# Designing an antibody against ribosomal protein mL53

The binder, an antibody Fv, covers helix, strand and loop surfaces on large ribosomal subunit protein mL53 from Monodopsidaceae.

Target sequence: MGVRPLLRVSKAQATHLFRFITHVEISLNPWSEFRLASTREFWRAISVPRLRKANPKCVINVETHNKKVAPMVAVKYLDGSSQTFEPEKLDVVEIMSDIHQHAHVINAKYEDEGKELEA

Starting design: VH: EVQLQESGPSLVKPSQTLSLTCSVTGVSVTDGQLNWIRKFPGNKFEYMGYIDLLGEIRYNPSLKSRISFTRDTSKNQFYLKLNSVTTEDTATYYCAINTLEIWGAGTTVTVSS VL: DVVMTQSPVSLPVSLGDQASISCRSSQSLLTGFFKDLLHWFLQKPGQSPKLLIYKASDRDSGVPDRFSGSGSGTDFTFKISRVEAEDLGVYFCFQSLSHPYTFGGGTKLEIK

Structure prediction before any mutation:
Amino acid sequence: MGVRPLLRVSKAQATHLFRFITHVEISLNPWSEFRLASTREFWRAISVPRLRKANPKCVINVETHNKKVAPMVAVKYLDGSSQTFEPEKLDVVEIMSDIHQHAHVINAKYEDEGKELEA
Amino acid sequence: EVQLQESGPSLVKPSQTLSLTCSVTGVSVTDGQLNWIRKFPGNKFEYMGYIDLLGEIRYNPSLKSRISFTRDTSKNQFYLKLNSVTTEDTATYYCAINTLEIWGAGTTVTVSS
Amino acid sequence: DVVMTQSPVSLPVSLGDQASISCRSSQSLLTGFFKDLLHWFLQKPGQSPKLLIYKASDRDSGVPDRFSGSGSGTDFTFKISRVEAEDLGVYFCFQSLSHPYTFGGGTKLEIK
């Protein structure tokens, strides 16, 4: 991967954007040959207390398995859209940037329509 | 090949602490999810909890005040301690990895005077 | 806790019969990614449990085609299309969505 523009947001903005996520799925074989660093870092990043408190309704499912398949990260948003990532091929910063960009679009729609996030 | 084997006492007196060892071969205990499960007489299973690859531990709330998990990376072992046992803790104890794809052979523990 | 109810408790069959086992959960096991975190195990006499079906319908590696799972949400079915002698034992459903994870009460598959 060459140089790729990344969206960087403040910690407060990242916390707000996380409220647009309804589901996170992480799947990995911890003993596989595949690179797992981005998957582990992503899991840790979304598990911090600040994000858990900001969005306690977000369902986070982590599957650890013994199958010979590459790790996977999936995210579903409030508008029903979803993204799937190949964390073997991406750094955690790239994954987070893509998530924040997607959530930012949804946030912009809420603001344009005068909608408010529910608790 | 990944293999798990439980070991520990077969007989424990009420009020004592039950200590069990899960010995793991073929993979590292630090890199996966490790689980304890027990099977009571009468074919009833109880999931006791896990330690995940991030090192976070989650116990079954029914056991939270009495149970602890630890592991030793140099011996590649995963441990269970269950305090203040009663006859209701008589069961076969299993360790298993990840989403219970591979189980140990099990070790039967009787709690009796 | 999520209650997992299996039926029947005992299922006598002849070799070659179809067998069907039901598992009902007190809460939906469906994730937002349309996967049910419901799994099926077999424990043969004197052996450890063995995973057969994961996520309601996916066969684990090496599990024969005669084993299948179906259902979604709260109602799940496990089937054996043609029972063989090595299929005898106790079958359990297990949910891994809501902590504490829970097992069904088991269904003993036995010869008539």
């Amino acid at each position: 991967m060459g140089v790729r523009p990344l969206l960087r947001v403040s910690k407060a903005q990242a916390t707000h954007l996380f409220r647009f996520i309804t589901h996170v799925e992480i799947s990995l074989n911890p003993w596989s040959e595949f690179r797992l660093a981005s998957t582990r870092e992503f899991w840790r990043a979304i598990s911090v207390p600040r994000l858990r408190k900001a969005n306690p309704k977000c369902v986070i499912n982590v599957e650890t398995h013994n199958k010979k398949v590459a790790p996977m990260v999936a995210v579903k948003y409030l508008d029903g859209s979803s993204q799937t990532f190949e964390p073997e091929k991406l750094d955690v910063v790239e994954i987070m940037s893509d998530i924040h960009q997607h959530a930012h679009v949804i946030n912009a729609k809420y603001e344009d329509e005068g909608k408010e996030l529910e608790a | 090949e990944v293999q798990l084997q439980e070991s520990g006492p077969s007989l424990v007196k009420p009020s004592q602490t039950l200590s069990l060892t899960c010995s793991v071969t073929g993979v590292s205990v630090t890199d996966g999810q490790l689980n304890w499960i027990r099977k009571f007489p009468g074919n009833k299973f109880e999931y006791m909890g896990y330690i995940d690859l991030l090192g976070e531990i989650r116990y079954n709330p029914s056991l939270k005040s009495r149970i602890s998990f630890t592991r030793d990376t140099s011996k590649n072992q995963f441990y269970l301690k269950l305090n203040s046992v009663t006859t209701e803790d008589t069961a076969t104890y299993y360790c298993a990895i990840n989403t219970l794809e591979i189980w140990g052979a099990g070790t039967t523990v009787t709690v009796s005077s | 806790d999520v209650v997992m109810t299996q039926s029947p408790v005992s299922l006598p069959v002849s070799l070659g019969d179809q067998a069907s086992i039901s598992c009902r959960s007190s809460q939906s096991l469906l994730t937002g990614f349309f996967k049910d975190l419901l799994h099926w195990f077999l424990q043969k006499p004197g052996q450890s449990p063995k995973l057969l079906i994961y996520k309601a319908s996916d066969r684990d590696s090496g599990v024969p085609d005669r084993f299948s799972g179906s259902g979604s949400g709260t109602d799940f079915t496990f089937k054996i299309s043609r029972v063989e002698a090595e299929d005898l034992g106790v079958y359990f459903c297990f949910q891994s969505l809501s902590h504490p994870y829970t097992f069904g009460g088991g269904t003993k598959l036995e010869i008539k």

All structures and binding outcomes here are computed, not measured. Numbering runs sequentially along each chain, without an antibody scheme. Binder residues are marked heavy-chain or light-chain, and each step is compared with the running best.

## Step 1: heavy-chain E101D

Problem: How would the binder fare with heavy-chain E101D, in CDR-H3?

Solution: About the same, by prediction, so glutamate stays. Glutamate touches target H65, hydrogen-bonds to N66's backbone and forms a salt bridge with K67. The shorter aspartate trades H65 and K67 for more contact with N66, perhaps an even exchange.

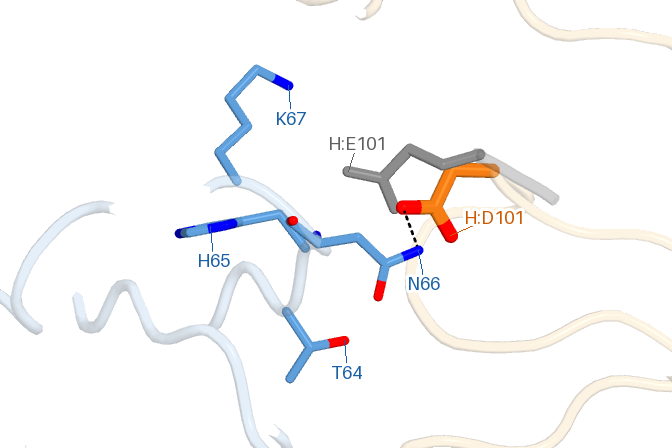
Heavy-chain E101D near target H65, N66 and K67, with the old side chain gray, the new orange and the target blue. In every panel, a dashed line is a polar contact in that particular model; some don't hold up in repeat predictions, and the text doesn't count them.

## Step 2: light-chain G32A

Problem: Could light-chain G32A, in CDR-L1, boost affinity?

Solution: Yes, predicted binding improves, and alanine is kept. Glycine's backbone hydrogen-bonds to target K76; alanine's bonds to E25 instead, and its methyl group may help by resting against H23. Light-chain F33 gives up target H23 and V24 and reaches S82.

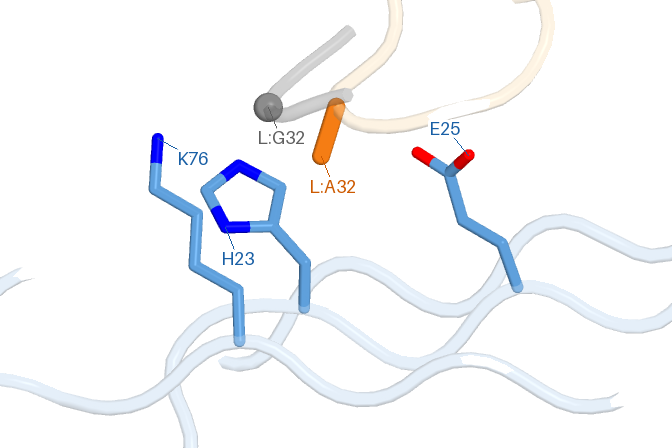
Light-chain G32A near target H23, E25 and K76.

## Step 3: light-chain F33Q

Problem: What is the predicted effect of light-chain F33Q, in CDR-L1?

Solution: Negative. Phenylalanine lies across target E25, A74, V75, K76 and S82, whereas glutamine reaches only M72 and A74. A flexible polar side chain probably covers these strands less well than a ring.

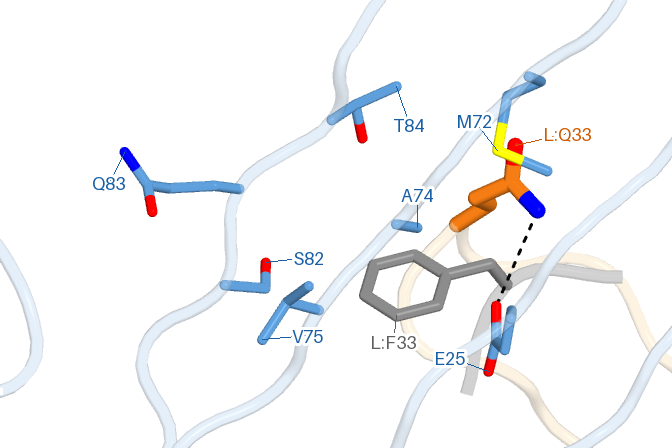
Light-chain F33Q near target E25, M72, A74 and V75.

## Step 4: light-chain L29V

Problem: Does light-chain L29V, in CDR-L1, reduce the binder's hold?

Solution: No, the predicted hold becomes firmer, and valine is kept. Neither residue steadily touches the target, but light-chain K35 gains a salt bridge with target E25, and light-chain F33 exchanges target S82 for H23. The smaller side chain may reposition the loop.

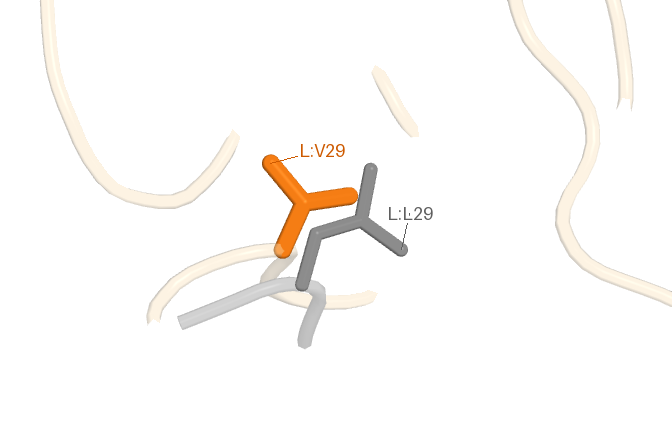
Light-chain L29V, with no target residue close enough to draw.

## Step 5: heavy-chain E101D

Problem: Would you expect heavy-chain E101D to loosen the hold of the current running best?

Solution: Yes, the modelled hold loosens. Both residues contact target N66 and pair with K67, and aspartate even adds a hydrogen bond to N66. The contacts do not explain why a previously neutral replacement now costs something.

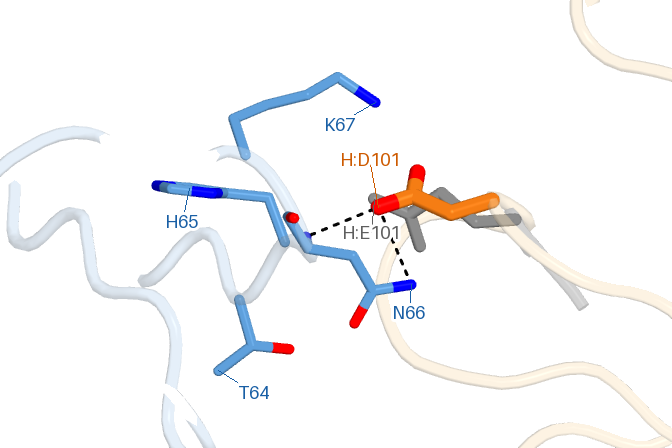
Heavy-chain E101D near target N66 and K67.

## Step 6: heavy-chain D52Q

Problem: Would heavy-chain D52Q, in CDR-H2, make the binder better?

Solution: Probably not; predicted binding is worse. Aspartate and the longer, neutral glutamine both lie against target W43. Hydrogen bonds from CDR-H3 to target T64 and H65 shift, but the contacts offer no clear cause.

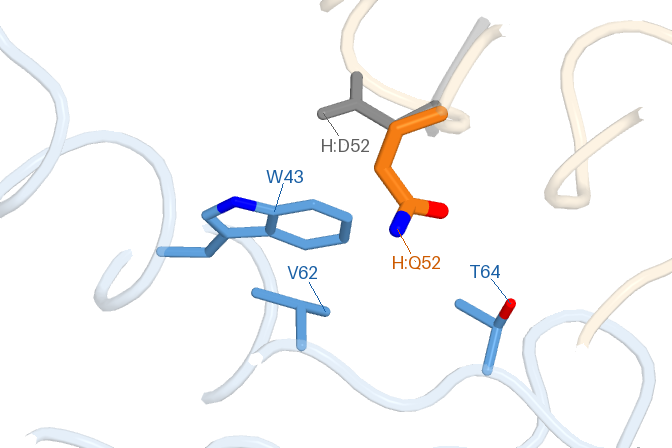
Heavy-chain D52Q near target W43, V62 and T64.

## Step 7: light-chain S96D

Problem: How would the binder fare with light-chain S96D, in CDR-L3?

Solution: Better, by prediction, so aspartate is kept. Neither residue makes lasting target contact, and heavy-chain T99 loses a hydrogen bond to target T64's backbone. The contacts leave this gain unexplained.

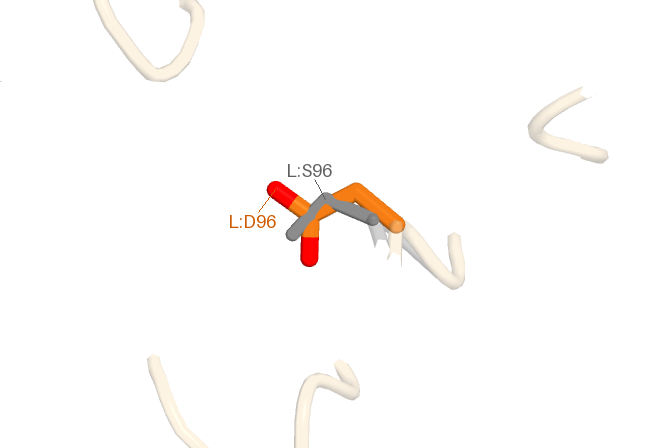
Light-chain S96D, with no target residue close enough to draw.

## Step 8: heavy-chain I97F

Problem: Could heavy-chain I97F, in CDR-H3, boost affinity?

Solution: No, predicted binding falls. Both residues touch target W31, and phenylalanine adds a backbone hydrogen bond to N66. The ring may be too bulky here, though the contacts show no penalty.

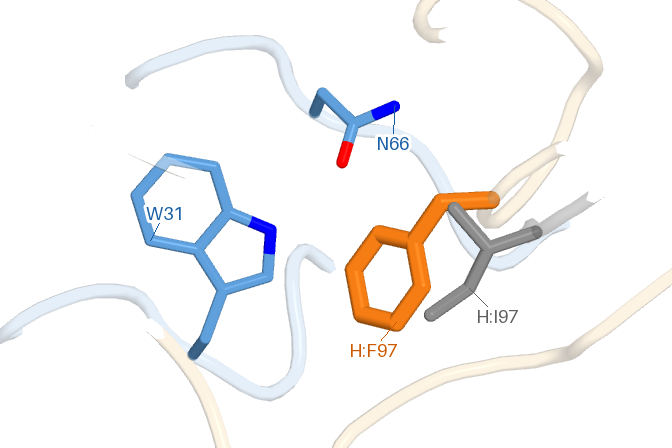
Heavy-chain I97F near target W31 and N66.

## Step 9: light-chain F33N

Problem: What is the predicted effect of light-chain F33N, in CDR-L1?

Solution: Strongly negative. Phenylalanine spans target H23, V24, E25, A74, V75 and K76; with asparagine, the binder cannot be reliably placed. As with glutamine, an amide seems a poor substitute for the broad hydrophobic ring.

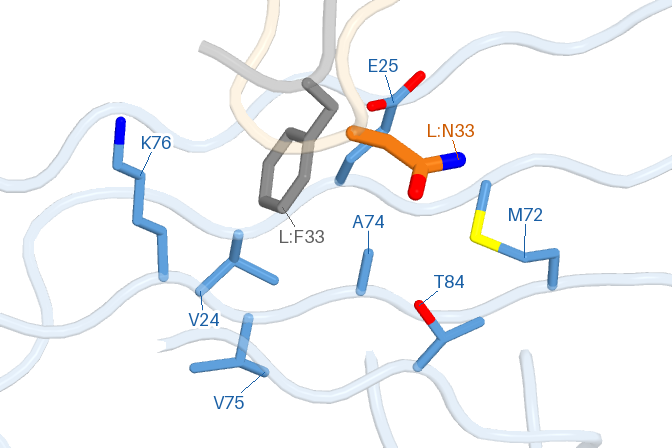
Light-chain F33N near target V24, E25, A74 and K76.

## Step 10: heavy-chain I102E

Problem: Does heavy-chain I102E, in CDR-H3, reduce the binder's hold?

Solution: Yes, the predicted hold weakens. Isoleucine touches target W31, but glutamate finds no steady partner, plausibly because its charge prefers water. Heavy-chain D31 also loses its salt bridge with target R40.

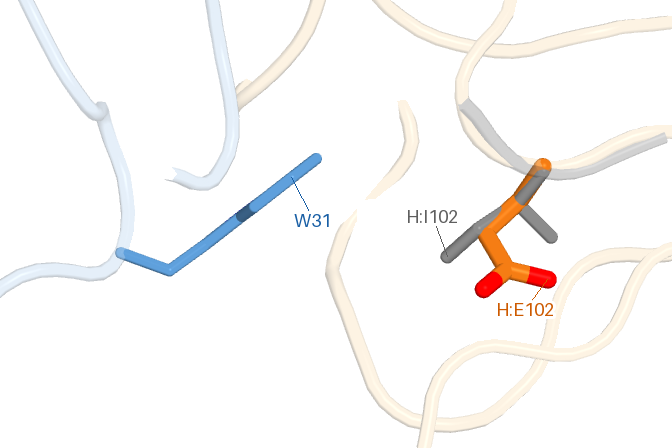
Heavy-chain I102E near target W31.

## Step 11: light-chain D60R

Problem: Would you expect light-chain D60R, in CDR-L2, to loosen the hold?

Solution: Yes, the modelled hold loosens greatly. Aspartate pairs with target K67, while arginine has no stable contact and light-chain K55 ends up near that same lysine. Repulsion probably displaces attraction. Heavy-chain V2 and I102 also leave target W31.

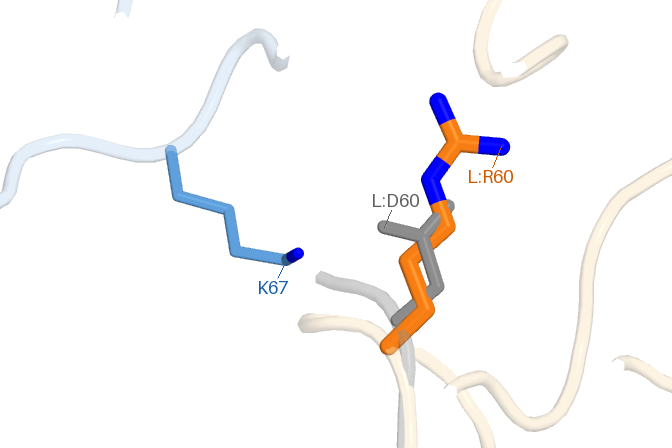
Light-chain D60R near target K67.

## Step 12: heavy-chain V27Y

Problem: Would heavy-chain V27Y, in CDR-H1, make the binder better?

Solution: Probably not; predicted binding is far worse. Tyrosine touches target W31 as valine does, but heavy-chain D31 loses its backbone hydrogen bond to W31 and its salt bridge with target R40. The larger side chain may displace the loop.

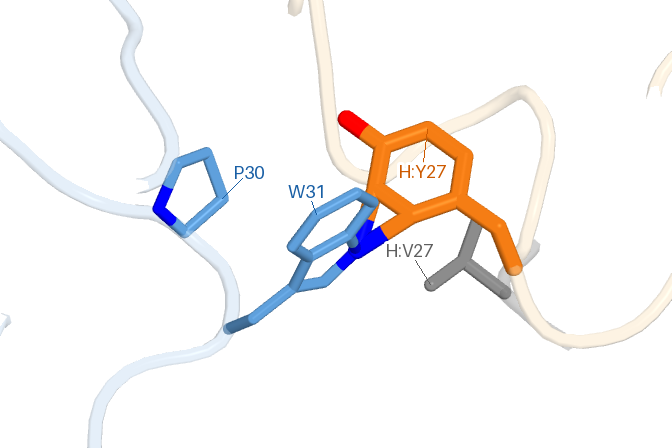
Heavy-chain V27Y near target P30 and W31.

## Step 13: heavy-chain L54T

Problem: How would the binder fare with heavy-chain L54T, in CDR-H2?

Solution: Far worse, by prediction. Leucine covers target W43 and R44, while the shorter, more polar threonine reaches only W43, suggesting that this helix favors hydrophobic reach. Heavy-chain V2 and I102 also lose target W31, and heavy-chain D31 loses target R40.

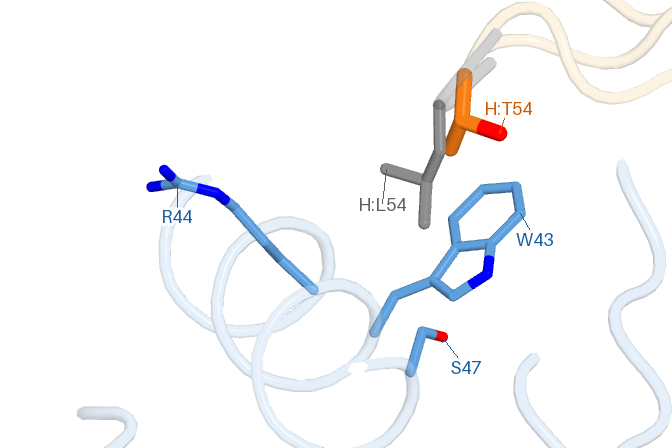
Heavy-chain L54T near target W43, R44 and S47.

## Step 14: light-chain A32G

Problem: Could light-chain A32G, in CDR-L1, boost affinity?

Solution: No, predicted binding drops sharply. Glycine restores the backbone hydrogen bond to target K76 but abandons H23, and heavy-chain D31 loses its pairing with target R40. As in step 2, the methyl group appears more valuable than that hydrogen bond.

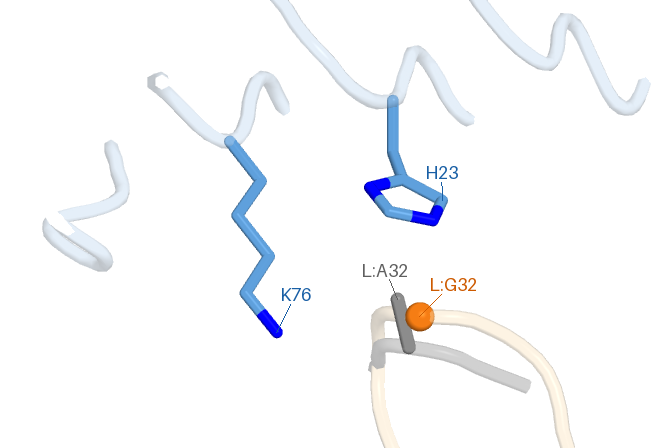
Light-chain A32G near target H23 and K76.

## Step 15: heavy-chain L53K

Problem: What is the predicted effect of heavy-chain L53K, in CDR-H2?

Solution: Strongly negative. Leucine nestles among target P30, W43 and T64; with lysine, no dependable binding arrangement emerges. Burying a charge in this largely nonpolar spot is probably costly.

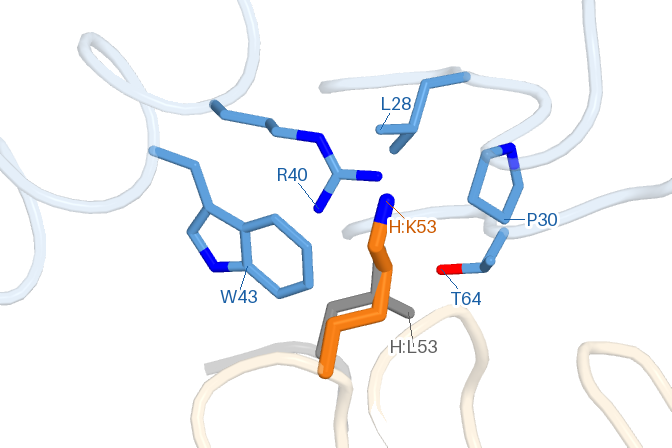
Heavy-chain L53K, laid onto the earlier design's pose, near target P30, R40, W43 and T64.

## Step 16: light-chain A32S

Problem: Does light-chain A32S, in CDR-L1, reduce the binder's hold?

Solution: Yes, the predicted hold is much weaker. Serine keeps alanine's contact with target H23 and adds a hydrogen bond to it, so the contacts alone give no explanation. That bond may not repay the cost of stripping water from the hydroxyl.

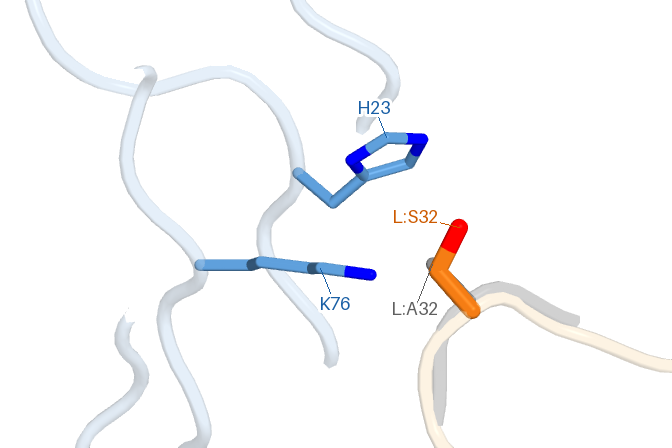
Light-chain A32S near target H23 and K76.

## Step 17: light-chain K55V

Problem: Would you expect light-chain K55V, in CDR-L2, to loosen the hold?

Solution: Yes, the modelled hold loosens greatly. Lysine forms a salt bridge with target E63, which the short, uncharged valine only grazes. Light-chain K35 and Y54 take up contacts with E63 but apparently cannot compensate.

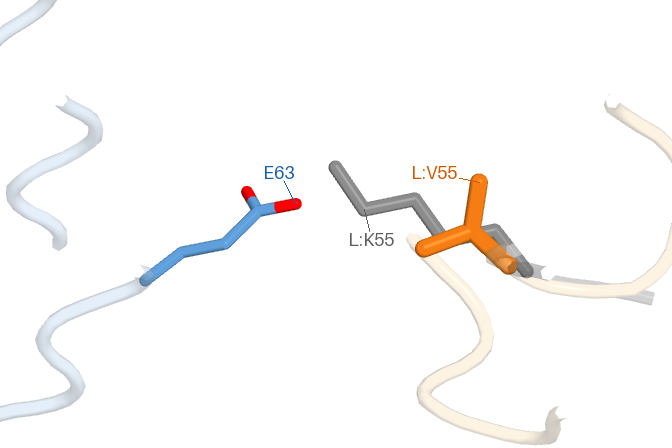
Light-chain K55V near target E63.

## The final design

The best design comes from step 7 and carries light-chain G32A, L29V and S96D. It is predicted to bind far better than the starting design, with a confidently modelled interface.

Final sequence: VH: EVQLQESGPSLVKPSQTLSLTCSVTGVSVTDGQLNWIRKFPGNKFEYMGYIDLLGEIRYNPSLKSRISFTRDTSKNQFYLKLNSVTTEDTATYYCAINTLEIWGAGTTVTVSS VL: DVVMTQSPVSLPVSLGDQASISCRSSQSVLTAFFKDLLHWFLQKPGQSPKLLIYKASDRDSGVPDRFSGSGSGTDFTFKISRVEAEDLGVYFCFQDLSHPYTFGGGTKLEIK

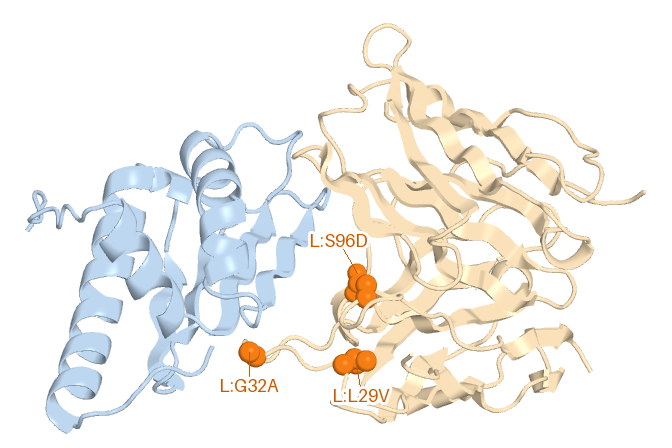
The final complex, with the target pale blue, the binder pale orange and side chains that differ from the start as orange spheres.

## What this target wants

The predictions favor hydrophobic cover in three places. Target W31 suits aliphatic residues at heavy-chain V27, I97 and I102. The region around target W43 suits heavy-chain L53 and L54. The strands bearing target H23 to E25 and A74 to K76 suit the ring of light-chain F33, beside the methyl group of light-chain A32.

They also favor complementary charges: light-chain K55 with target E63, light-chain D60 with target K67 and, though not varied directly, light-chain K35 with target E25 and heavy-chain D31 with target R40. Heavy-chain N98, T99 and E101 line the target's T64 to N66 stretch. Heavy-chain D52 and E101 are best left alone, and light-chain V29 and D96 appear to help indirectly.

The predictions disfavor aromatic bulk at heavy-chain 27 and 97, polar or charged replacements on the hydrophobic patches, glycine or serine at light-chain 32, and removing or reversing the charges at light-chain 55 and 60. An added hydrogen bond alone is no assurance of better predicted binding.